Antibody Fv variants against a Bradyrhizobium antidote protein

The binder covers a mostly helical surface of the putative addiction module antidote protein from Bradyrhizobium. This surface mixes glutamates and arginines with small polar groups and a few hydrophobic side chains. None of these binders has been made or tested, and all structures and binding effects are predictions.

Target: MTKADRPVTPAQLANHLNSAFASAEPHVISQAIGKALGEFNISEMARETGLARQSIYRAFQTQTQLPNFTTVLTVLTAMGLQFKVTPKRRPSKKSNPASGLA

Starting antibody Fv: VH: EVQLVESGGGLVKPGGSLRLSCAASGFTISDGFMHWVRQTPEKRLEWVATITARLGRTYFPDSVKGRFTISRDNAKNSLYLQMNSLRAEDTAVYYCARSGFSEGFPSGHGMAVWGQGTTVTVSS VL: DIVMTQTPLSLSVTPGQPASISCKSSQRLGDRGFGSELNWYLQKPGQSPQLLIYYASKRASGVPDRFSGSGSGTDFTLKISRVEAEDVGVYYCMQEEKDPVTFGGGTKVEIK

In silico complex, binder last:
Amino acid sequence: MTKADRPVTPAQLANHLNSAFASAEPHVISQAIGKALGEFNISEMARETGLARQSIYRAFQTQTQLPNFTTVLTVLTAMGLQFKVTPKRRPSKKSNPASGLA
Amino acid sequence: EVQLVESGGGLVKPGGSLRLSCAASGFTISDGFMHWVRQTPEKRLEWVATITARLGRTYFPDSVKGRFTISRDNAKNSLYLQMNSLRAEDTAVYYCARSGFSEGFPSGHGMAVWGQGTTVTVSS
Amino acid sequence: DIVMTQTPLSLSVTPGQPASISCKSSQRLGDRGFGSELNWYLQKPGQSPQLLIYYASKRASGVPDRFSGSGSGTDFTLKISRVEAEDVGVYYCMQEEKDPVTFGGGTKVEIK
Repeated sequence: MTKADRPVTPAQLANHLNSAFASAEPHVISQAIGKALGEFNISEMARETGLARQSIYRAFQTQTQLPNFTTVLTVLTAMGLQFKVTPKRRPSKKSNPASGLA
Repeated sequence: EVQLVESGGGLVKPGGSLRLSCAASGFTISDGFMHWVRQTPEKRLEWVATITARLGRTYFPDSVKGRFTISRDNAKNSLYLQMNSLRAEDTAVYYCARSGFSEGFPSGHGMAVWGQGTTVTVSS
Repeated sequence: DIVMTQTPLSLSVTPGQPASISCKSSQRLGDRGFGSELNWYLQKPGQSPQLLIYYASKRASGVPDRFSGSGSGTDFTLKISRVEAEDVGVYYCMQEEKDPVTFGGGTKVEIK
């Protein structure tokens, strides 16, 4: 049984990957990219990136080694995505802990 | 209403040149892989050229490498095949086709959109 | 280059009966996890090719479920469970896994 049968848009893809990037954990990020690659033809991904199919497979499907940043950047670009660096938002609410005892 | 329409085919002598055009509607030309595939008089299908979506890398079989170039014009939403040094074996119906993942295309696999083709005849 | 050999070259099918088309590649296709980049196309008389099956076994959008693909490695099959008049045409397999992209020679399907 296939895991997902509905179409995925580039915006939905970005949202899922951004959640993985927020973890700041390289293996979580690599795993998320590997799952996302199920929406793509790997031979086309190899052609778009200039990477060998085997390199994509080892980095993202078998998870035997982490990819270098160039590989990550190139694959995400081929997916139609780009990085934007934003500051972490601070909680702005009055959910300040106990300091409001006064 | 996704559509590809080829034009520019015709009769040309060996050694001549011809430029084929493919106008896309219903999607943005640079969001997918674009290909040229030709069908010989014997009805064999031959891949001729690919331009990739994001980075625009181009790929060709040895039979046309160095003689053909593939390009796109995003402002006109069009794909082109420039064919030089034409030979009799280049006689075929030329199709443009799209593959690759993008918005509105639920799978990036296979050439899911084809034009109707334009005929190129290379003859003395 | 990977040679894609289709058999039979043609077949005549009584309406409502099954049909089966074989495609054999000269080299293995498929990496673990991604499947084989093996596609099937139908070219109806007077039309351009249309995608039927990708990744050896997945139906393209709008393709009736009487079409199914299977196989791995070097041996792939397209089956039509009940042939209809609209299924007449030439069927081509294609591999896009290794350069250059190559097509099979075609299988002509006719109604008898």

Numbering is sequential along each chain. Each step modifies the running best, initially the starting design, and its substitutions carry forward only where stated.

In step 1, owing to heavy-chain F33R and light-chain D99I, the predicted complex weakens greatly. F33 lies against target E44 and E48, and D99 forms a salt bridge with target R47 that isoleucine cannot make. The variant has no reliable pose, and either change could be responsible.

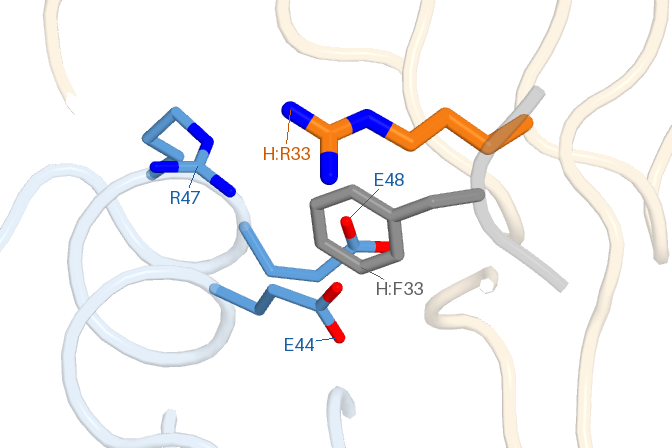
Heavy-chain F33R beside target E44, R47 and E48, with the old side chain gray, the new one orange and the target's residues blue. Throughout, dashed lines are the polar contacts of just the one model drawn; the description keeps to bonds found in a majority of the models.

Step 2 brings light-chain E37Y and Y55M: predicted binding deteriorates versus the running best. E37 hydrogen-bonds to target N41 and the I42 backbone, and Y55 to the target F40 backbone. The variant's placement is uncertain, but methionine lacks the hydroxyl and a bulky ring may fit poorly at position 37.

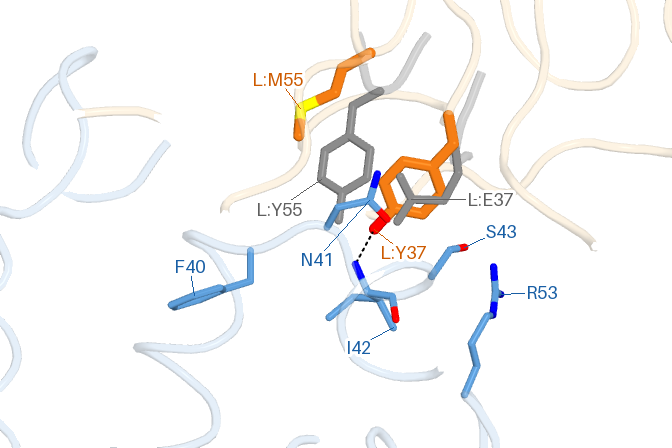
Light-chain E37Y and Y55M with target F40, N41, I42 and S43.

In step 3, with the running best as the baseline, heavy-chain P106Y lowers predicted affinity. The proline only grazes target E39, and no dependable pose emerges with tyrosine, so contacts do not explain the result.

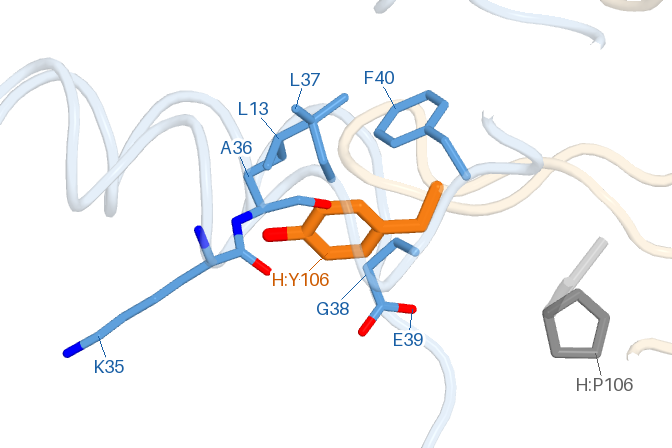
Heavy-chain P106Y, overlaid on the earlier pose, near target G38, E39 and F40.

The likely effect of step 4, heavy-chain G56I and G100N, is that binding gets weaker. G56 scarcely reaches target E48, G100 has no consistent contact, and the variant's pose is unresolved. The loops may need glycine's small size or backbone freedom at one or both sites.

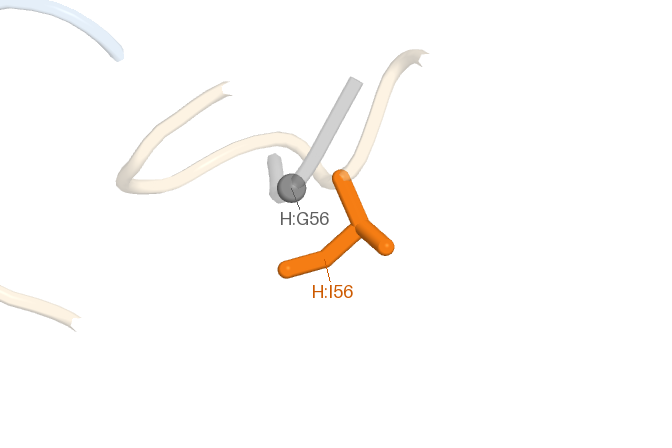
Heavy-chain G56I, with no target residue near enough to draw.

According to the structural model, step 5, light-chain E37D, E96N and V101I, increases binding. The shorter D37 keeps a hydrogen bond to target N41 and trades the I42 backbone for S43. N96 removes a negative charge near target E44 and adds a side-chain hydrogen bond to target R47, against which the larger I101 now rests. Less repulsion and a closer fit plausibly help, though no substitution is isolated. All three carry forward.

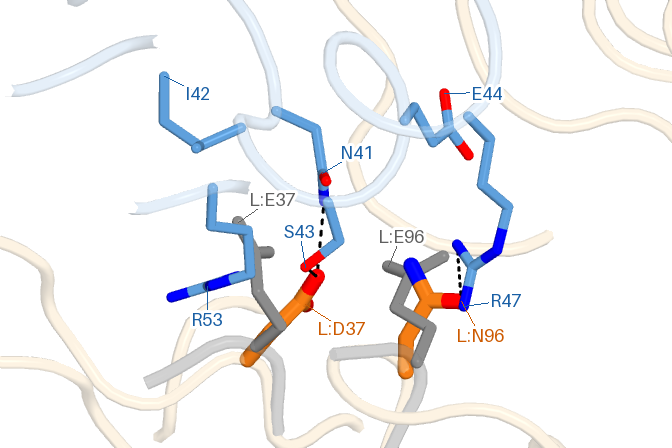
Light-chain E96N and E37D with target N41, S43, E44 and R47.

In step 6, heavy-chain F33W and G100T with light-chain D37Y weaken the modelled complex sharply. W33 gains a hydrogen bond to target E48, while T100 makes no lasting contact. Y37 merely leans on target N41, giving up aspartate's bonds to N41 and S43. The bonds from heavy-chain S99 to target E44 and light-chain N96 to target S43 also disappear, and these losses seem to outweigh the gains.

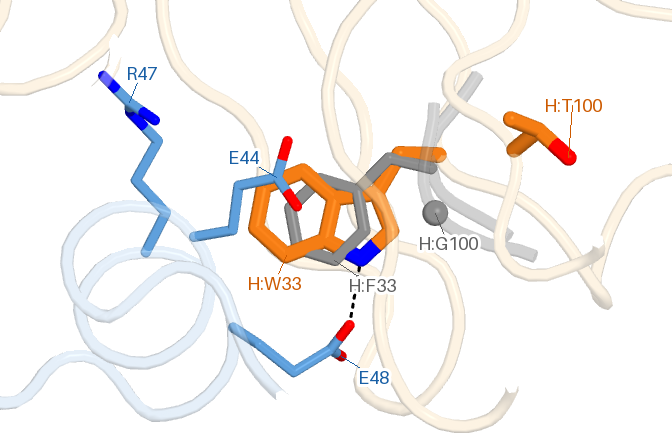
Heavy-chain F33W and G100T with target E44, R47 and E48.

Relative to the running best, step 7, heavy-chain T52E with light-chain D37H and Y54N, lowers predicted affinity greatly. T52 hydrogen-bonds to target E48, which a glutamate would probably repel. Histidine may not reproduce D37's bonds to target N41 and S43, while the framework residue Y54 has no regular contact to lose. Without a trustworthy pose, the cause stays uncertain.

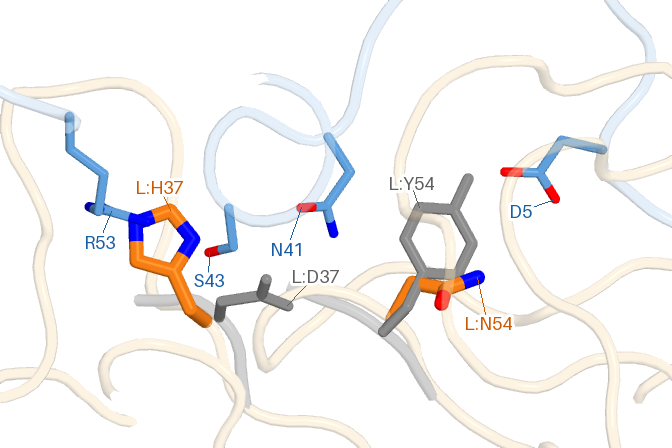
Light-chain D37H and Y54N, overlaid on the earlier pose, with target N41, S43 and R53.

The expected effect of step 8, heavy-chain A53Y and light-chain D99Y, is weaker binding. Y53 gains packing and a hydrogen bond at target A78, but neighboring heavy-chain R54 loses touch with target A78 and G80. Y99 replaces the salt bridge to target R47 with a hydrogen bond and packing. The new contacts apparently do not repay those they displace.

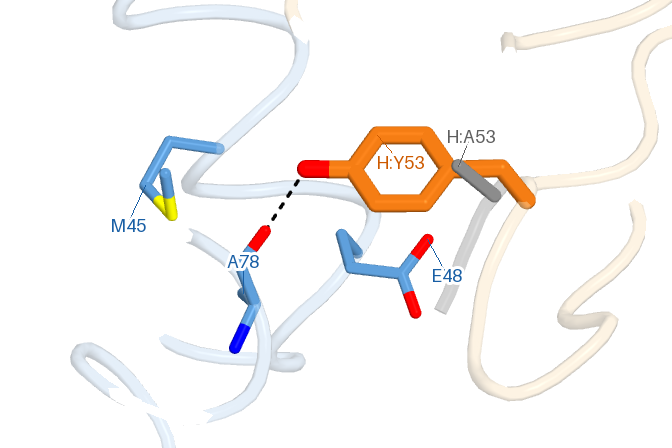
Heavy-chain A53Y with target M45, E48 and A78.

In the model, step 9, heavy-chain R57K and H109S, decreases binding. Lysine stays against target E48 and T49 but loses arginine's hydrogen bonds to their backbone. S109 touches target E44, whereas histidine brushes target N41. Positive charge alone may be insufficient at position 57, although both substitutions could contribute.

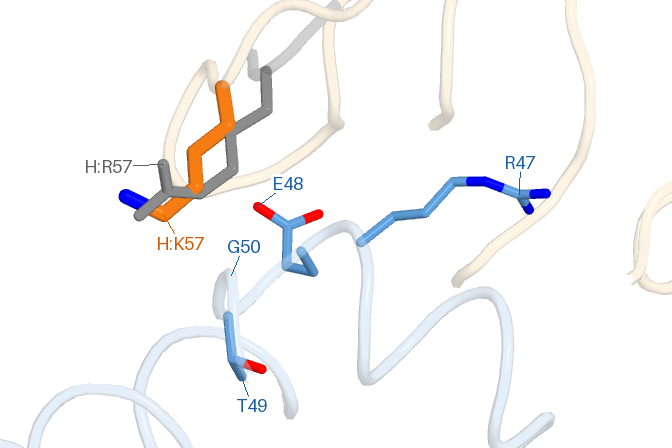
Heavy-chain R57K with target E48, T49 and G50.

In step 10, owing to heavy-chain R57A alone, the predicted complex becomes far weaker. Alanine loses the bonds to the target E48 and T49 backbone and the packing against T49 and G50. It only skims target R47, and the pose shifts. Arginine's reach and multiple hydrogen-bond donors appear to anchor this edge of the interface.

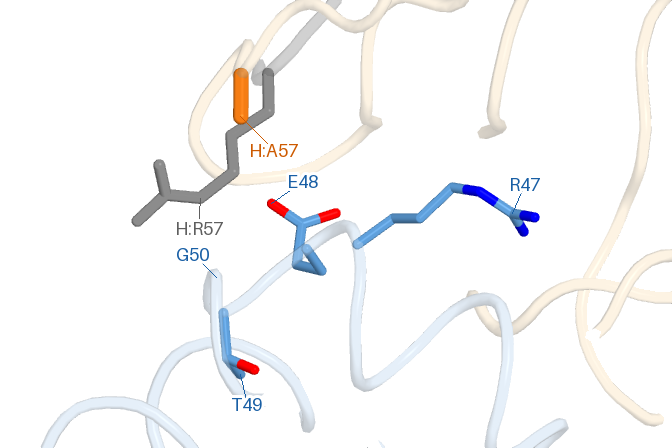
Heavy-chain R57A with target R47, E48, T49 and G50.

Step 11 brings heavy-chain F101R: predicted binding improves over the running best. Phenylalanine has no stable target contact, whereas arginine forms a salt bridge with target E39 and a hydrogen bond to the V8 backbone. A long, positive side chain seems to suit this acidic spot, and the substitution carries forward.

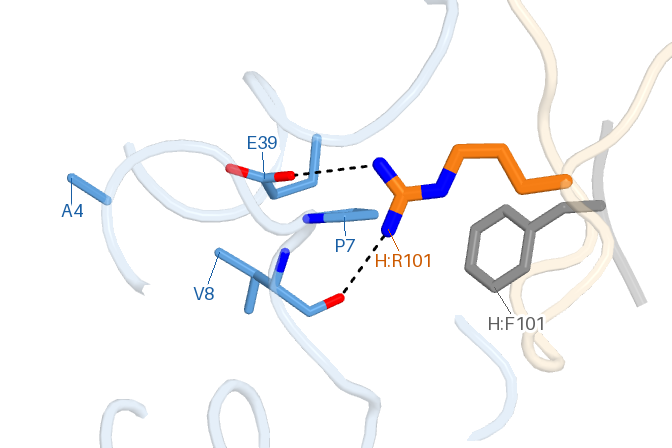
Heavy-chain F101R with target P7, V8 and E39.

Against the running best, step 12, light-chain R32A and G35P, raises predicted affinity. A32 keeps the contact with target Y57 and adds Q54, while P35, like glycine, hardly meets target R53. Elsewhere, heavy-chain R101 and H109 gain packing on target F40 and N41, and heavy-chain F105 leaves target V8 through P10. Proline may stiffen the loop, or removing arginine may ease repulsion from target R53. Both substitutions carry forward.

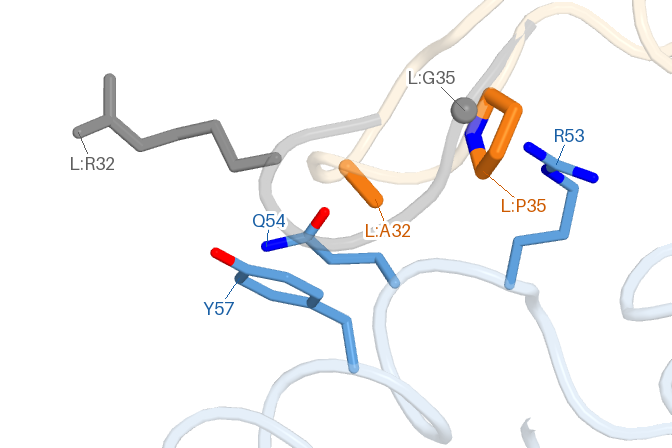
Light-chain R32A and G35P with target R53, Q54 and Y57.

Step 13, heavy-chain F33R and light-chain F34I, is expected to weaken binding. R33 still touches target E44 but loses E48, forming a salt bridge with neither. I34 exchanges target Q61 for Q54. Broad aromatic faces may cover these surfaces better, and nearby acids do not guarantee that an arginine finds a partner.

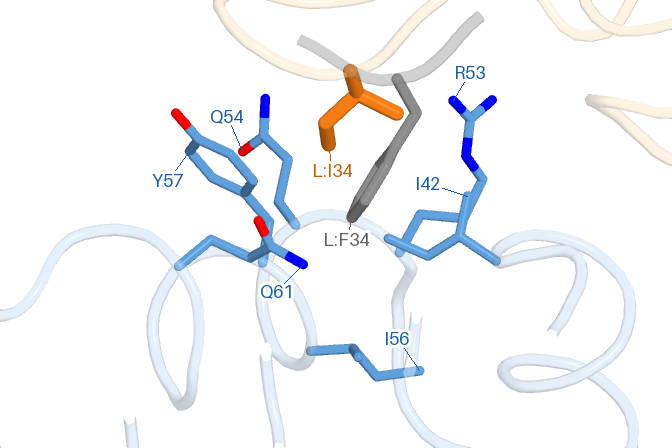
Light-chain F34I with target I42, R53, Q54, Y57 and Q61.

As modelled, step 14, heavy-chain T52S and S99D with light-chain G33Y, decreases binding greatly. S52 keeps the hydrogen bond to target E48 but, lacking threonine's methyl, loses contact with target R47. D99 replaces a hydrogen bond to target E44 with a like charge beside it, a plausible penalty. Y33 turns a marginal contact with target Y57 into packing and a hydrogen bond, without rescuing the combination.

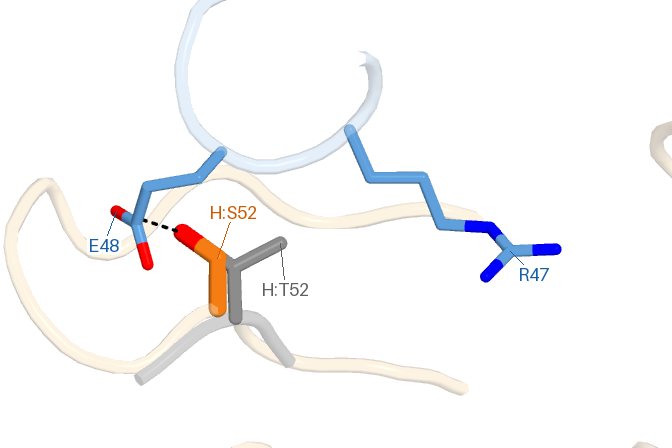
Heavy-chain T52S with target R47 and E48.

In step 15, owing to heavy-chain Y59Q and H109Q with light-chain I101N, the computed complex weakens. Q59 still touches target R47 but loses tyrosine's bond to its backbone. Q109 gives up histidine's hydrogen bond and packing with target N41, and N101 swaps packing on target R47 for a hydrogen bond. That new bond probably cannot offset the losses.

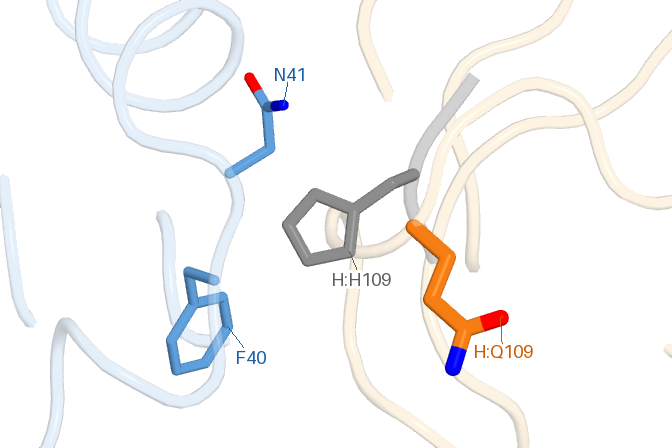
Heavy-chain H109Q with target F40 and N41.

The best design overall comes from step 12 and carries heavy-chain F101R with light-chain R32A, G35P, E37D, E96N and V101I. It is predicted to bind far better than the start, and its interface is modelled with confidence.

Final design: VH: EVQLVESGGGLVKPGGSLRLSCAASGFTISDGFMHWVRQTPEKRLEWVATITARLGRTYFPDSVKGRFTISRDNAKNSLYLQMNSLRAEDTAVYYCARSGRSEGFPSGHGMAVWGQGTTVTVSS VL: DIVMTQTPLSLSVTPGQPASISCKSSQRLGDAGFPSDLNWYLQKPGQSPQLLIYYASKRASGVPDRFSGSGSGTDFTLKISRVEAEDVGVYYCMQNEKDPITFGGGTKVEIK

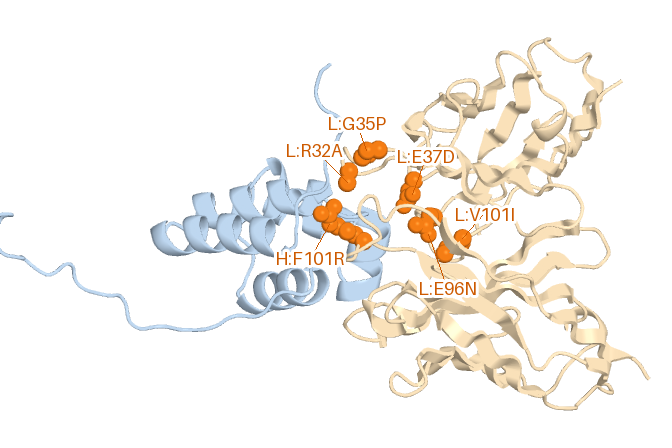
The whole final complex, with the target pale blue, the binder pale orange and side chains that differ from the start as orange spheres.

The predictions favor a binder that surrounds target R47 and E48. On the heavy chain, this means aromatic F33 and Y59, a small hydroxyl-bearing T52, backbone hydrogen bonds from positions 53 to 55, and especially an arginine at 57 that reaches the target backbone. Light-chain N96, D99 and I101 offer target R47 hydrogen bonds, a negative charge and hydrophobic packing, though the evidence for each comes from combined substitutions.

Around this core, the predictions favor heavy-chain R101 opposite target E39, neutral polar residues at heavy-chain 99 and light-chain 96 near target E44, and a short light-chain D37 at target N41 and S43. Heavy-chain H109 also holds target N41, and aromatic light-chain F34 covers target I42 and Y57. The changes to avoid are acids next to target E44 or E48, rings at light-chain 37, larger residues at heavy-chain 56, 100 or 106, and new contacts that cost established salt bridges or hydrogen bonds.